The target is glutathione-specific gamma-glutamylcyclotransferase, an enzyme that breaks down glutathione. Its site for the binder, a 63-residue helical miniprotein, combines a helical surface with a neighboring group of loops. Nothing here is measured: every structure and effect comes from a computational prediction.

Target sequence: MSHEIWIFGYGSLVWRPAFPFQRQHPGYIVGWARRFWQGSTDHRGVPGAPGRVVTLVESPGHRCWGMAYEVAHHQLAEVLDILDFREQGGYVRHDLPLYLSGDEQRPRSATVYVAAADNPSYLGPASLPDIAHQIRASRGPSGPNIDYVLRLAEALSAMQAEDEHVHELAGLLREPILAETG

Starting binder: SEEEEIFRLFVKYLKEIRKEYPNFSPKEILKMTLEKVLKELKGNPKLEKKVYKLFDNLLENLF

In silico complex, binder last:
Amino acid sequence: MSHEIWIFGYGSLVWRPAFPFQRQHPGYIVGWARRFWQGSTDHRGVPGAPGRVVTLVESPGHRCWGMAYEVAHHQLAEVLDILDFREQGGYVRHDLPLYLSGDEQRPRSATVYVAAADNPSYLGPASLPDIAHQIRASRGPSGPNIDYVLRLAEALSAMQAEDEHVHELAGLLREPILAETG
Amino acid sequence: SEEEEIFRLFVKYLKEIRKEYPNFSPKEILKMTLEKVLKELKGNPKLEKKVYKLFDNLLENLF
Repeated sequence: MSHEIWIFGYGSLVWRPAFPFQRQHPGYIVGWARRFWQGSTDHRGVPGAPGRVVTLVESPGHRCWGMAYEVAHHQLAEVLDILDFREQGGYVRHDLPLYLSGDEQRPRSATVYVAAADNPSYLGPASLPDIAHQIRASRGPSGPNIDYVLRLAEALSAMQAEDEHVHELAGLLREPILAETG
Repeated sequence: SEEEEIFRLFVKYLKEIRKEYPNFSPKEILKMTLEKVLKELKGNPKLEKKVYKLFDNLLENLF
């Protein structure tokens, strides 16, 4: 039995993994939805004024598109070390079925980082206008929160992956606040 | 490959620095790691450029 090692990115990993990989391929997981419901107090916001980044929430039947990365067995330990360092703000590893675009009848198992609703930084649901308002006001050490959203939207579009939540949020953020015409 | 060697070296120093400076922020730890890696690679501009690329990816896209 051949054991491929896959890591699935649905947030910043979609556009720029910071680890070596053998292959990258568009794919999806099932039963999970990408949502800007996780707080960020150390990268896209500050303590007391968190930004919003993505996590996954259970959503039966939903397909969440992203980028899958195959990692060599000998590199797995270092890759997981860097990812655990990166995701220490409430994200934990899950093993989930992964469906690669164009090869979906052969599901894989992938490591996916999920910030569960019981983590201290979870902000939870809000309307898209409220999320957009918070994102416009948030900046952290990694830069403006708006840059995170727009880059994620661009990366999903570049891989031809649609996501209504991300698309609508990015659309709201691209509208000028001061130049609104009715 | 050179990218794999750079990654391995970066992770090595990252782990050492996290142990030595447990109260430093992630950004501070990444900056200290970058400095250690660059010091070891001094005099090799091609490898240094690859280290900066890795650092930028980690800083910008970690979340």

At the outset, binder F7 lies against target F19, P20, E78, V79 and I82, while binder L14, R18, P26, I29 and L30 surround target F85. All substitutions are in the binder, and each mutant is compared with the parent sequence, the best design so far.

The first mutant is L14M+N61L. Binder L14 rests on target F85, while N61 touches target R16 and hydrogen-bonds through its backbone to R86. The predicted effect is positive, and this becomes the parent sequence. M14 spreads across target D81, I82 and F85, and L61 keeps the backbone bond while meeting target L13, A18 and L83. Broader nonpolar contact at either position may explain the gain.

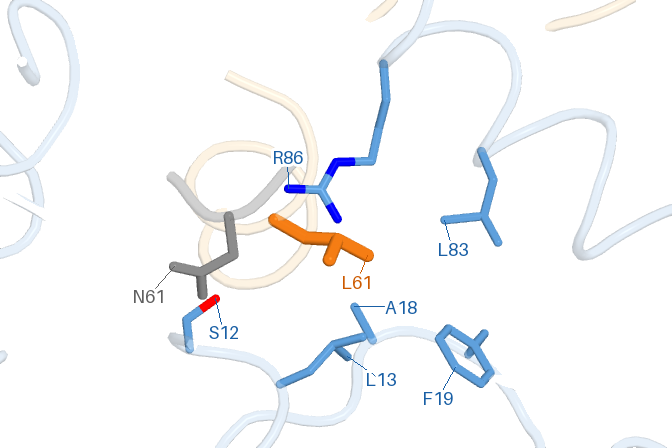
N61L, with the old side chain in gray overlaid on the new pose, the new one in orange, and target residues including L13, A18 and L83 in blue. Here and below, any dashes link polar atoms that lie close in one sampled model; some don't hold up in repeat predictions, and the text doesn't count them.

P26V+K27D+L62N alters a proline on target F85 and Q88, a lysine salt-bridged to target D42, and a leucine against target I82, L83, F85 and R86. The mutant ranks better and is carried forward. V26 adds target R86, while D27 only grazes target H43. N62 sits elsewhere, hydrogen-bonding to target S12, Y91 and Y148. An amide plausibly suits these hydroxyl-bearing neighbors, though its contribution is not isolated.

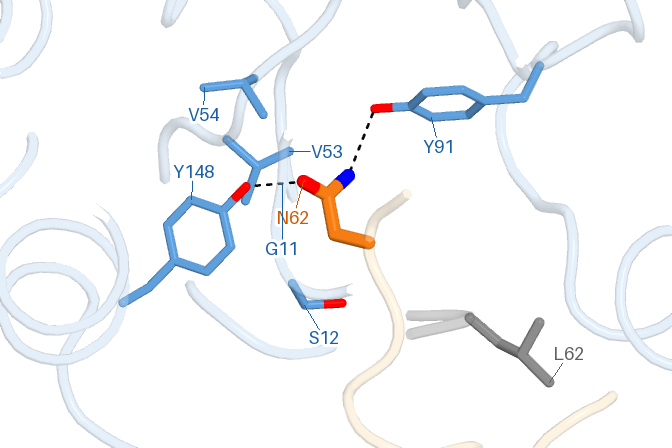
L62N, with the old binder overlaid on the new pose, near target S12, Y91 and Y148.

In F10M+N62E, that asparagine changes along with a helix 1 ring touching target I82. The pair is predicted to be harmful. M10 still reaches I82, but E62 lacks the hydrogen bonds to target Y91 and Y148. A longer, charged side chain probably fits this polar niche poorly.

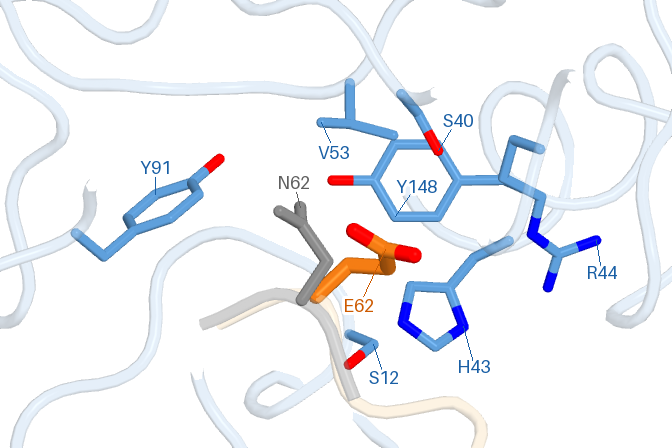
N62E among target S12, H43, V53, Y91 and Y148.

R8H+V26D+E60W spans all three helices. R8 skims target E78, V26 contacts target F85, R86 and Q88, and E60 forms salt bridges with target R16 and R44. The ranking is essentially unchanged, so the parent sequence stays. H8 hydrogen-bonds to E78, D26 retains only F85, and W60 leans on R16 without the salt bridges. New contacts, including a bridge from binder D27 to target R86, may offset the losses.

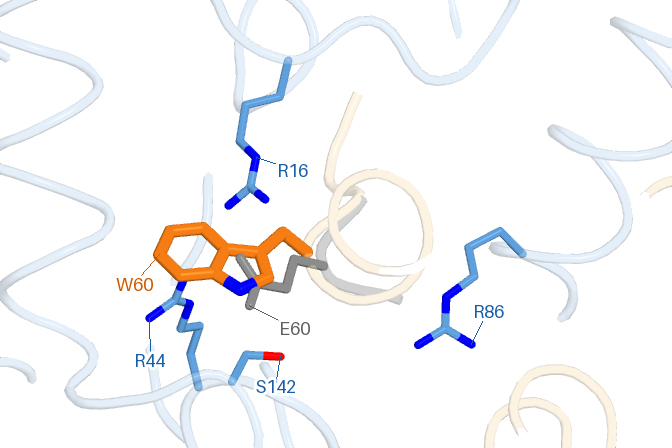
E60W beside target R16, R44, R86 and S142.

L30A+L58F replaces two leucines, the first on target F85 and the second on target A18 and I82. By the model, this mutant is less likely to bind. A30 has no stable contact, while F58 lies against target I82, F85 and R86. Lost coverage from helix 2, extra bulk on helix 3, or both could be responsible.

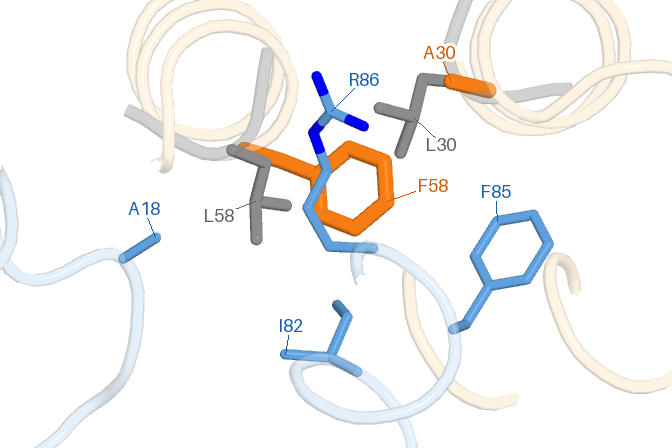
L30A+L58F with target A18, I82, F85 and R86.

With D27Q+L61N, the affected contacts are a faint one from D27 to target H43 and those from L61 to target L13 and R86. The result ranks worse. Both new amides hydrogen-bond to H43, but N61 leaves L13, and binder L58 and L59 lose their backbone bonds to R86. The added polar bonds apparently do not repay these losses.

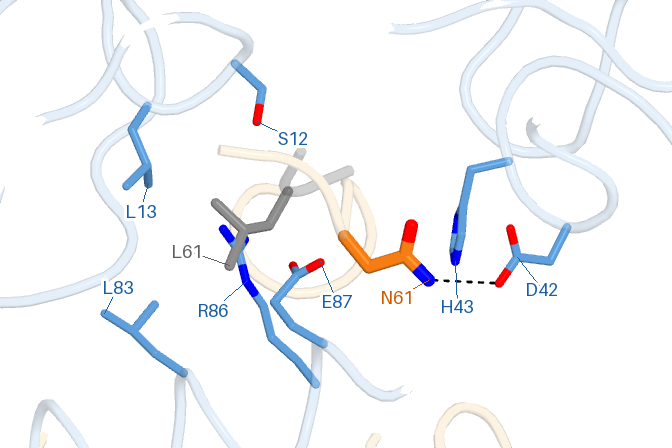
L61N near target L13, D42, H43 and R86.

R8S+E60D shortens both the arginine skimming target E78 and the glutamate paired with target R16 and R44. The change is predicted to be advantageous, and both substitutions enter the parent sequence. S8 hydrogen-bonds to E78, while D60 preserves the salt bridges and adds a hydrogen bond to target S142. Shorter side chains may hold their polar groups in place at less cost in flexibility.

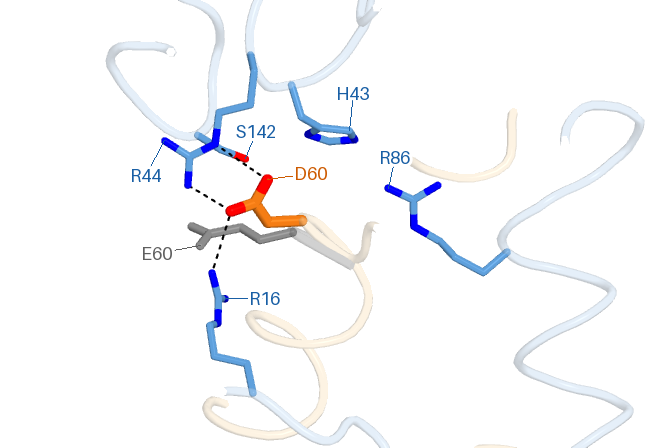
E60D beside target R16, R44 and S142.

S25T+L41V+F63M combines two positions lacking stable target contact with the terminal phenylalanine, which nestles among target Y10, L13, L83, E87, Y91 and Y113. Here the predicted effect is negative. M63 keeps the backbone bonds to target Y10 and G11 but misses L83 and Y91. It may fill the pocket less fully, although the other substitutions could affect the binder's fold.

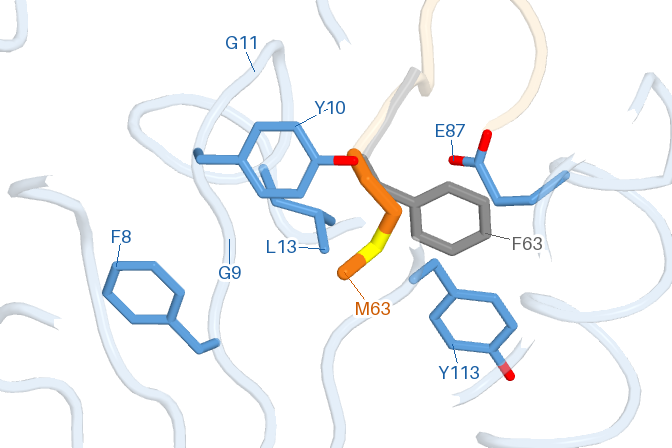
F63M among target Y10, L13, E87 and Y113.

M14V+L59I+F63M changes the same ring, plus M14 on target I82 and F85, and L59, whose backbone bonds to target H43 and R86. It ranks worse than the parent sequence. V14 keeps its neighbors, I59 trades H43 for target S142, and M63 again misses target L83 and Y91. Looser packing around the binder's tail is a possible cause.

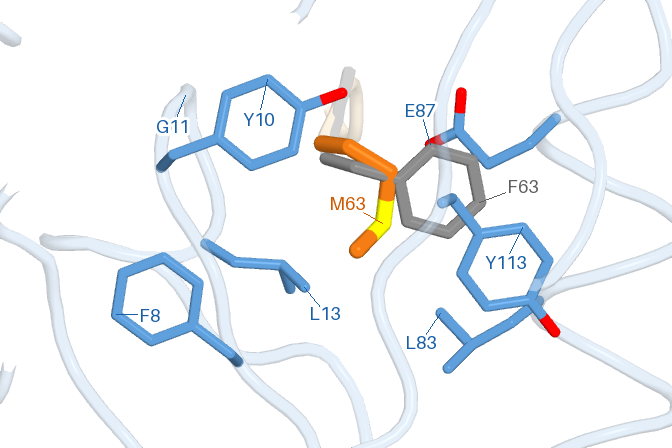
F63M with target Y10, L13, L83 and Y113.

S8I+F63E replaces the serine bonded to target E78 and the ring in the tyrosine-lined pocket. This is predicted to be severely damaging. I8 only brushes E78. E63 makes hydrogen bonds in the pocket but no longer lies against target L83 or Y113. Burying a charge among largely hydrophobic side chains is probably costly, and the lost serine bond may contribute.

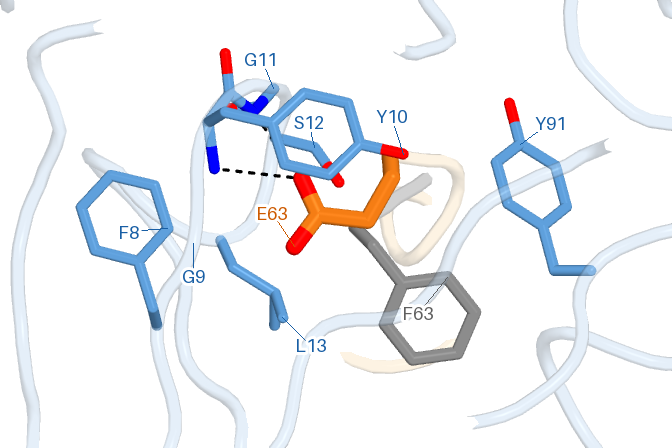
F63E near target Y10, G11, L13 and Y91.

In E3L+F63M, the pocket ring changes together with a glutamate that scarcely reaches target P20. The pair is predicted to be tolerated, with no clear gain, and is not kept. L3 settles on P20, while M63 again lacks target L83 and Y91. Either the new contact compensates, or methionine costs little by itself.

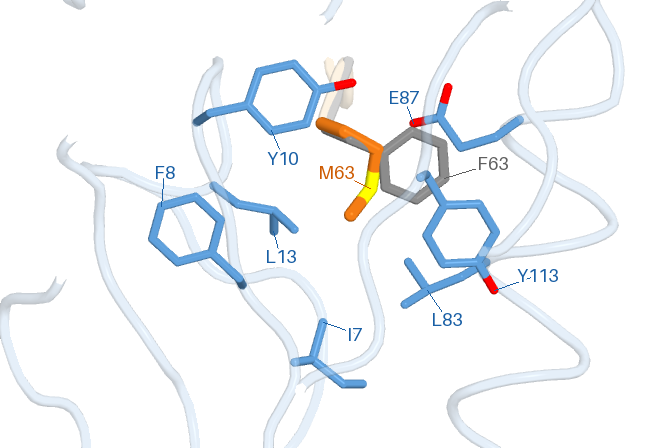
F63M beside target Y10, L13, L83 and E87.

I29E+N57Q+L59T alters an isoleucine on target F85, an asparagine hydrogen-bonded to target R16 and the P17 backbone, and the leucine against target H43. The mutant ranks far worse. E29 hardly reaches F85, Q57 keeps only its contact with target A18, and T59 loses H43. Weakening several patches at once, with a charge placed beside an aromatic ring, likely accounts for the large drop.

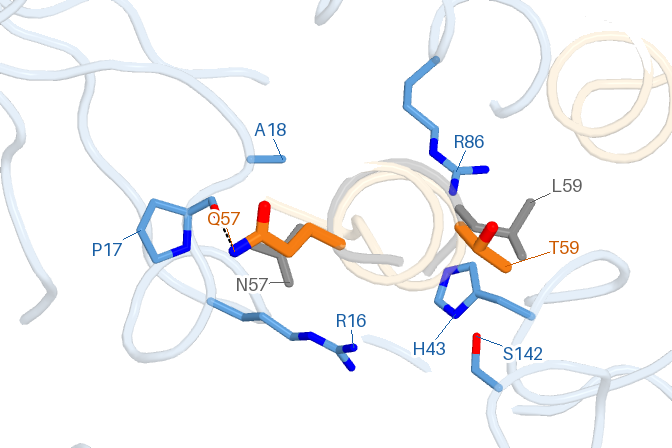
N57Q+L59T with target R16, P17, A18 and H43.

M14V+L59I revisits the methionine on target I82 and F85 and the leucine bonded to target H43 and R86. These substitutions are predicted to be harmless but bring no advantage, so the parent sequence stands. Both branched replacements preserve those contacts. Since the same pair ranks worse with F63M added, phenylalanine appears preferable in this background.

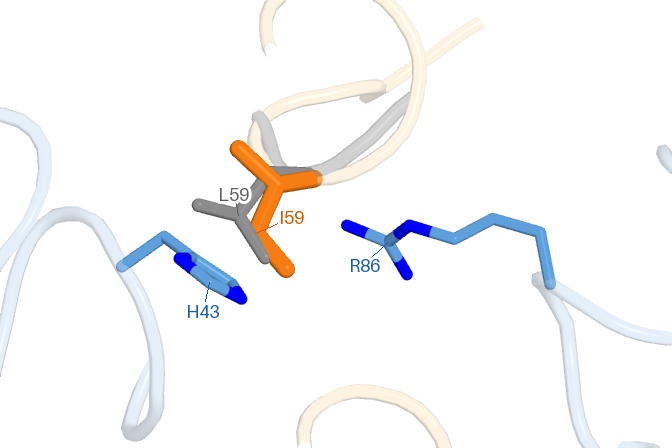
L59I beside target H43 and R86.

L58E+L59Q puts polar residues in place of the leucines touching target A18, I82 and H43. The model makes this mutant less likely to bind. E58 forms a salt bridge with target R16, Q59 makes only glancing contacts, and neither keeps its backbone bond to target R86. The new charge pair seems a poor exchange for hydrophobic packing and a well-seated backbone.

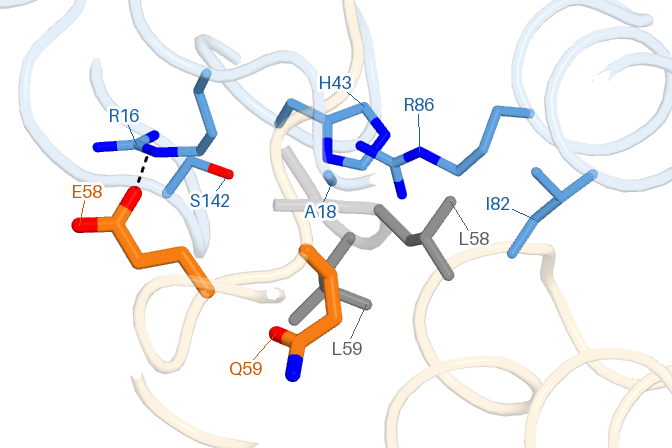
L58E+L59Q near target R16, A18, H43, I82 and R86.

M14V+Y21F changes the methionine on target I82 and F85 and a loop tyrosine with no lasting target contact. The predicted effect is neutral, and neither is adopted. V14 holds the same neighbors and F21 stays off the interface, suggesting that a smaller hydrophobic residue suffices at position 14.

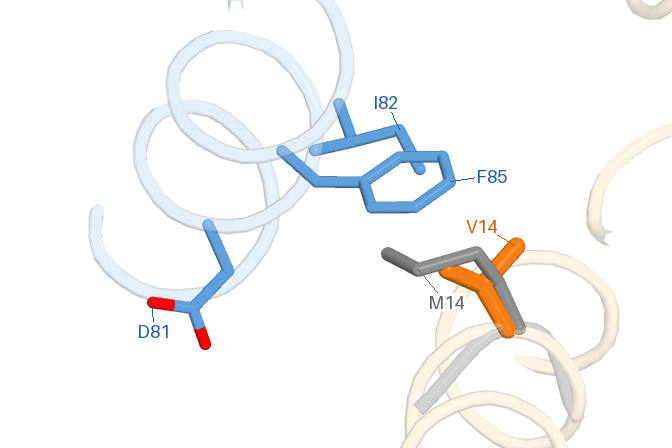
M14V with target D81, I82 and F85.

The best design overall carries R8S+L14M+P26V+K27D+E60D+N61L+L62N. It ranks far better than the start, and its interface is predicted with confidence.

Final binder: SEEEEIFSLFVKYMKEIRKEYPNFSVDEILKMTLEKVLKELKGNPKLEKKVYKLFDNLLDLNF

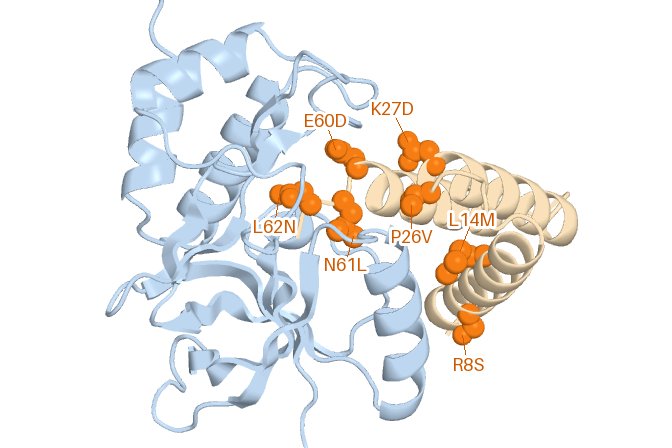
The final complex, with the target in pale blue, the binder in pale orange, and side chains that differ from the start as orange spheres.

For this target, the predictions favor hydrophobic cover over target I82 and F85, supplied by binder F7, F10, V11, M14, V26, I29, L30 and L58, with valine also acceptable at 14. Around it they favor well-placed polar groups: binder S8 at target E78, binder N57 at target R16 and P17, and binder D60 at target R16 and R44. The preferred binder tail has leucine or isoleucine at 59, leucine at 61, a small amide at 62 and phenylalanine at 63, with backbone bonds to target R86, S12, Y10 and G11. Mutants with glutamate at binder position 29, 58, 62 or 63, or with polar residues at 59 or 61, rank worse. Because substitutions come in groups, these preferences are inferences, but together they argue against giving up hydrophobic contact merely to add a hydrogen bond or salt bridge.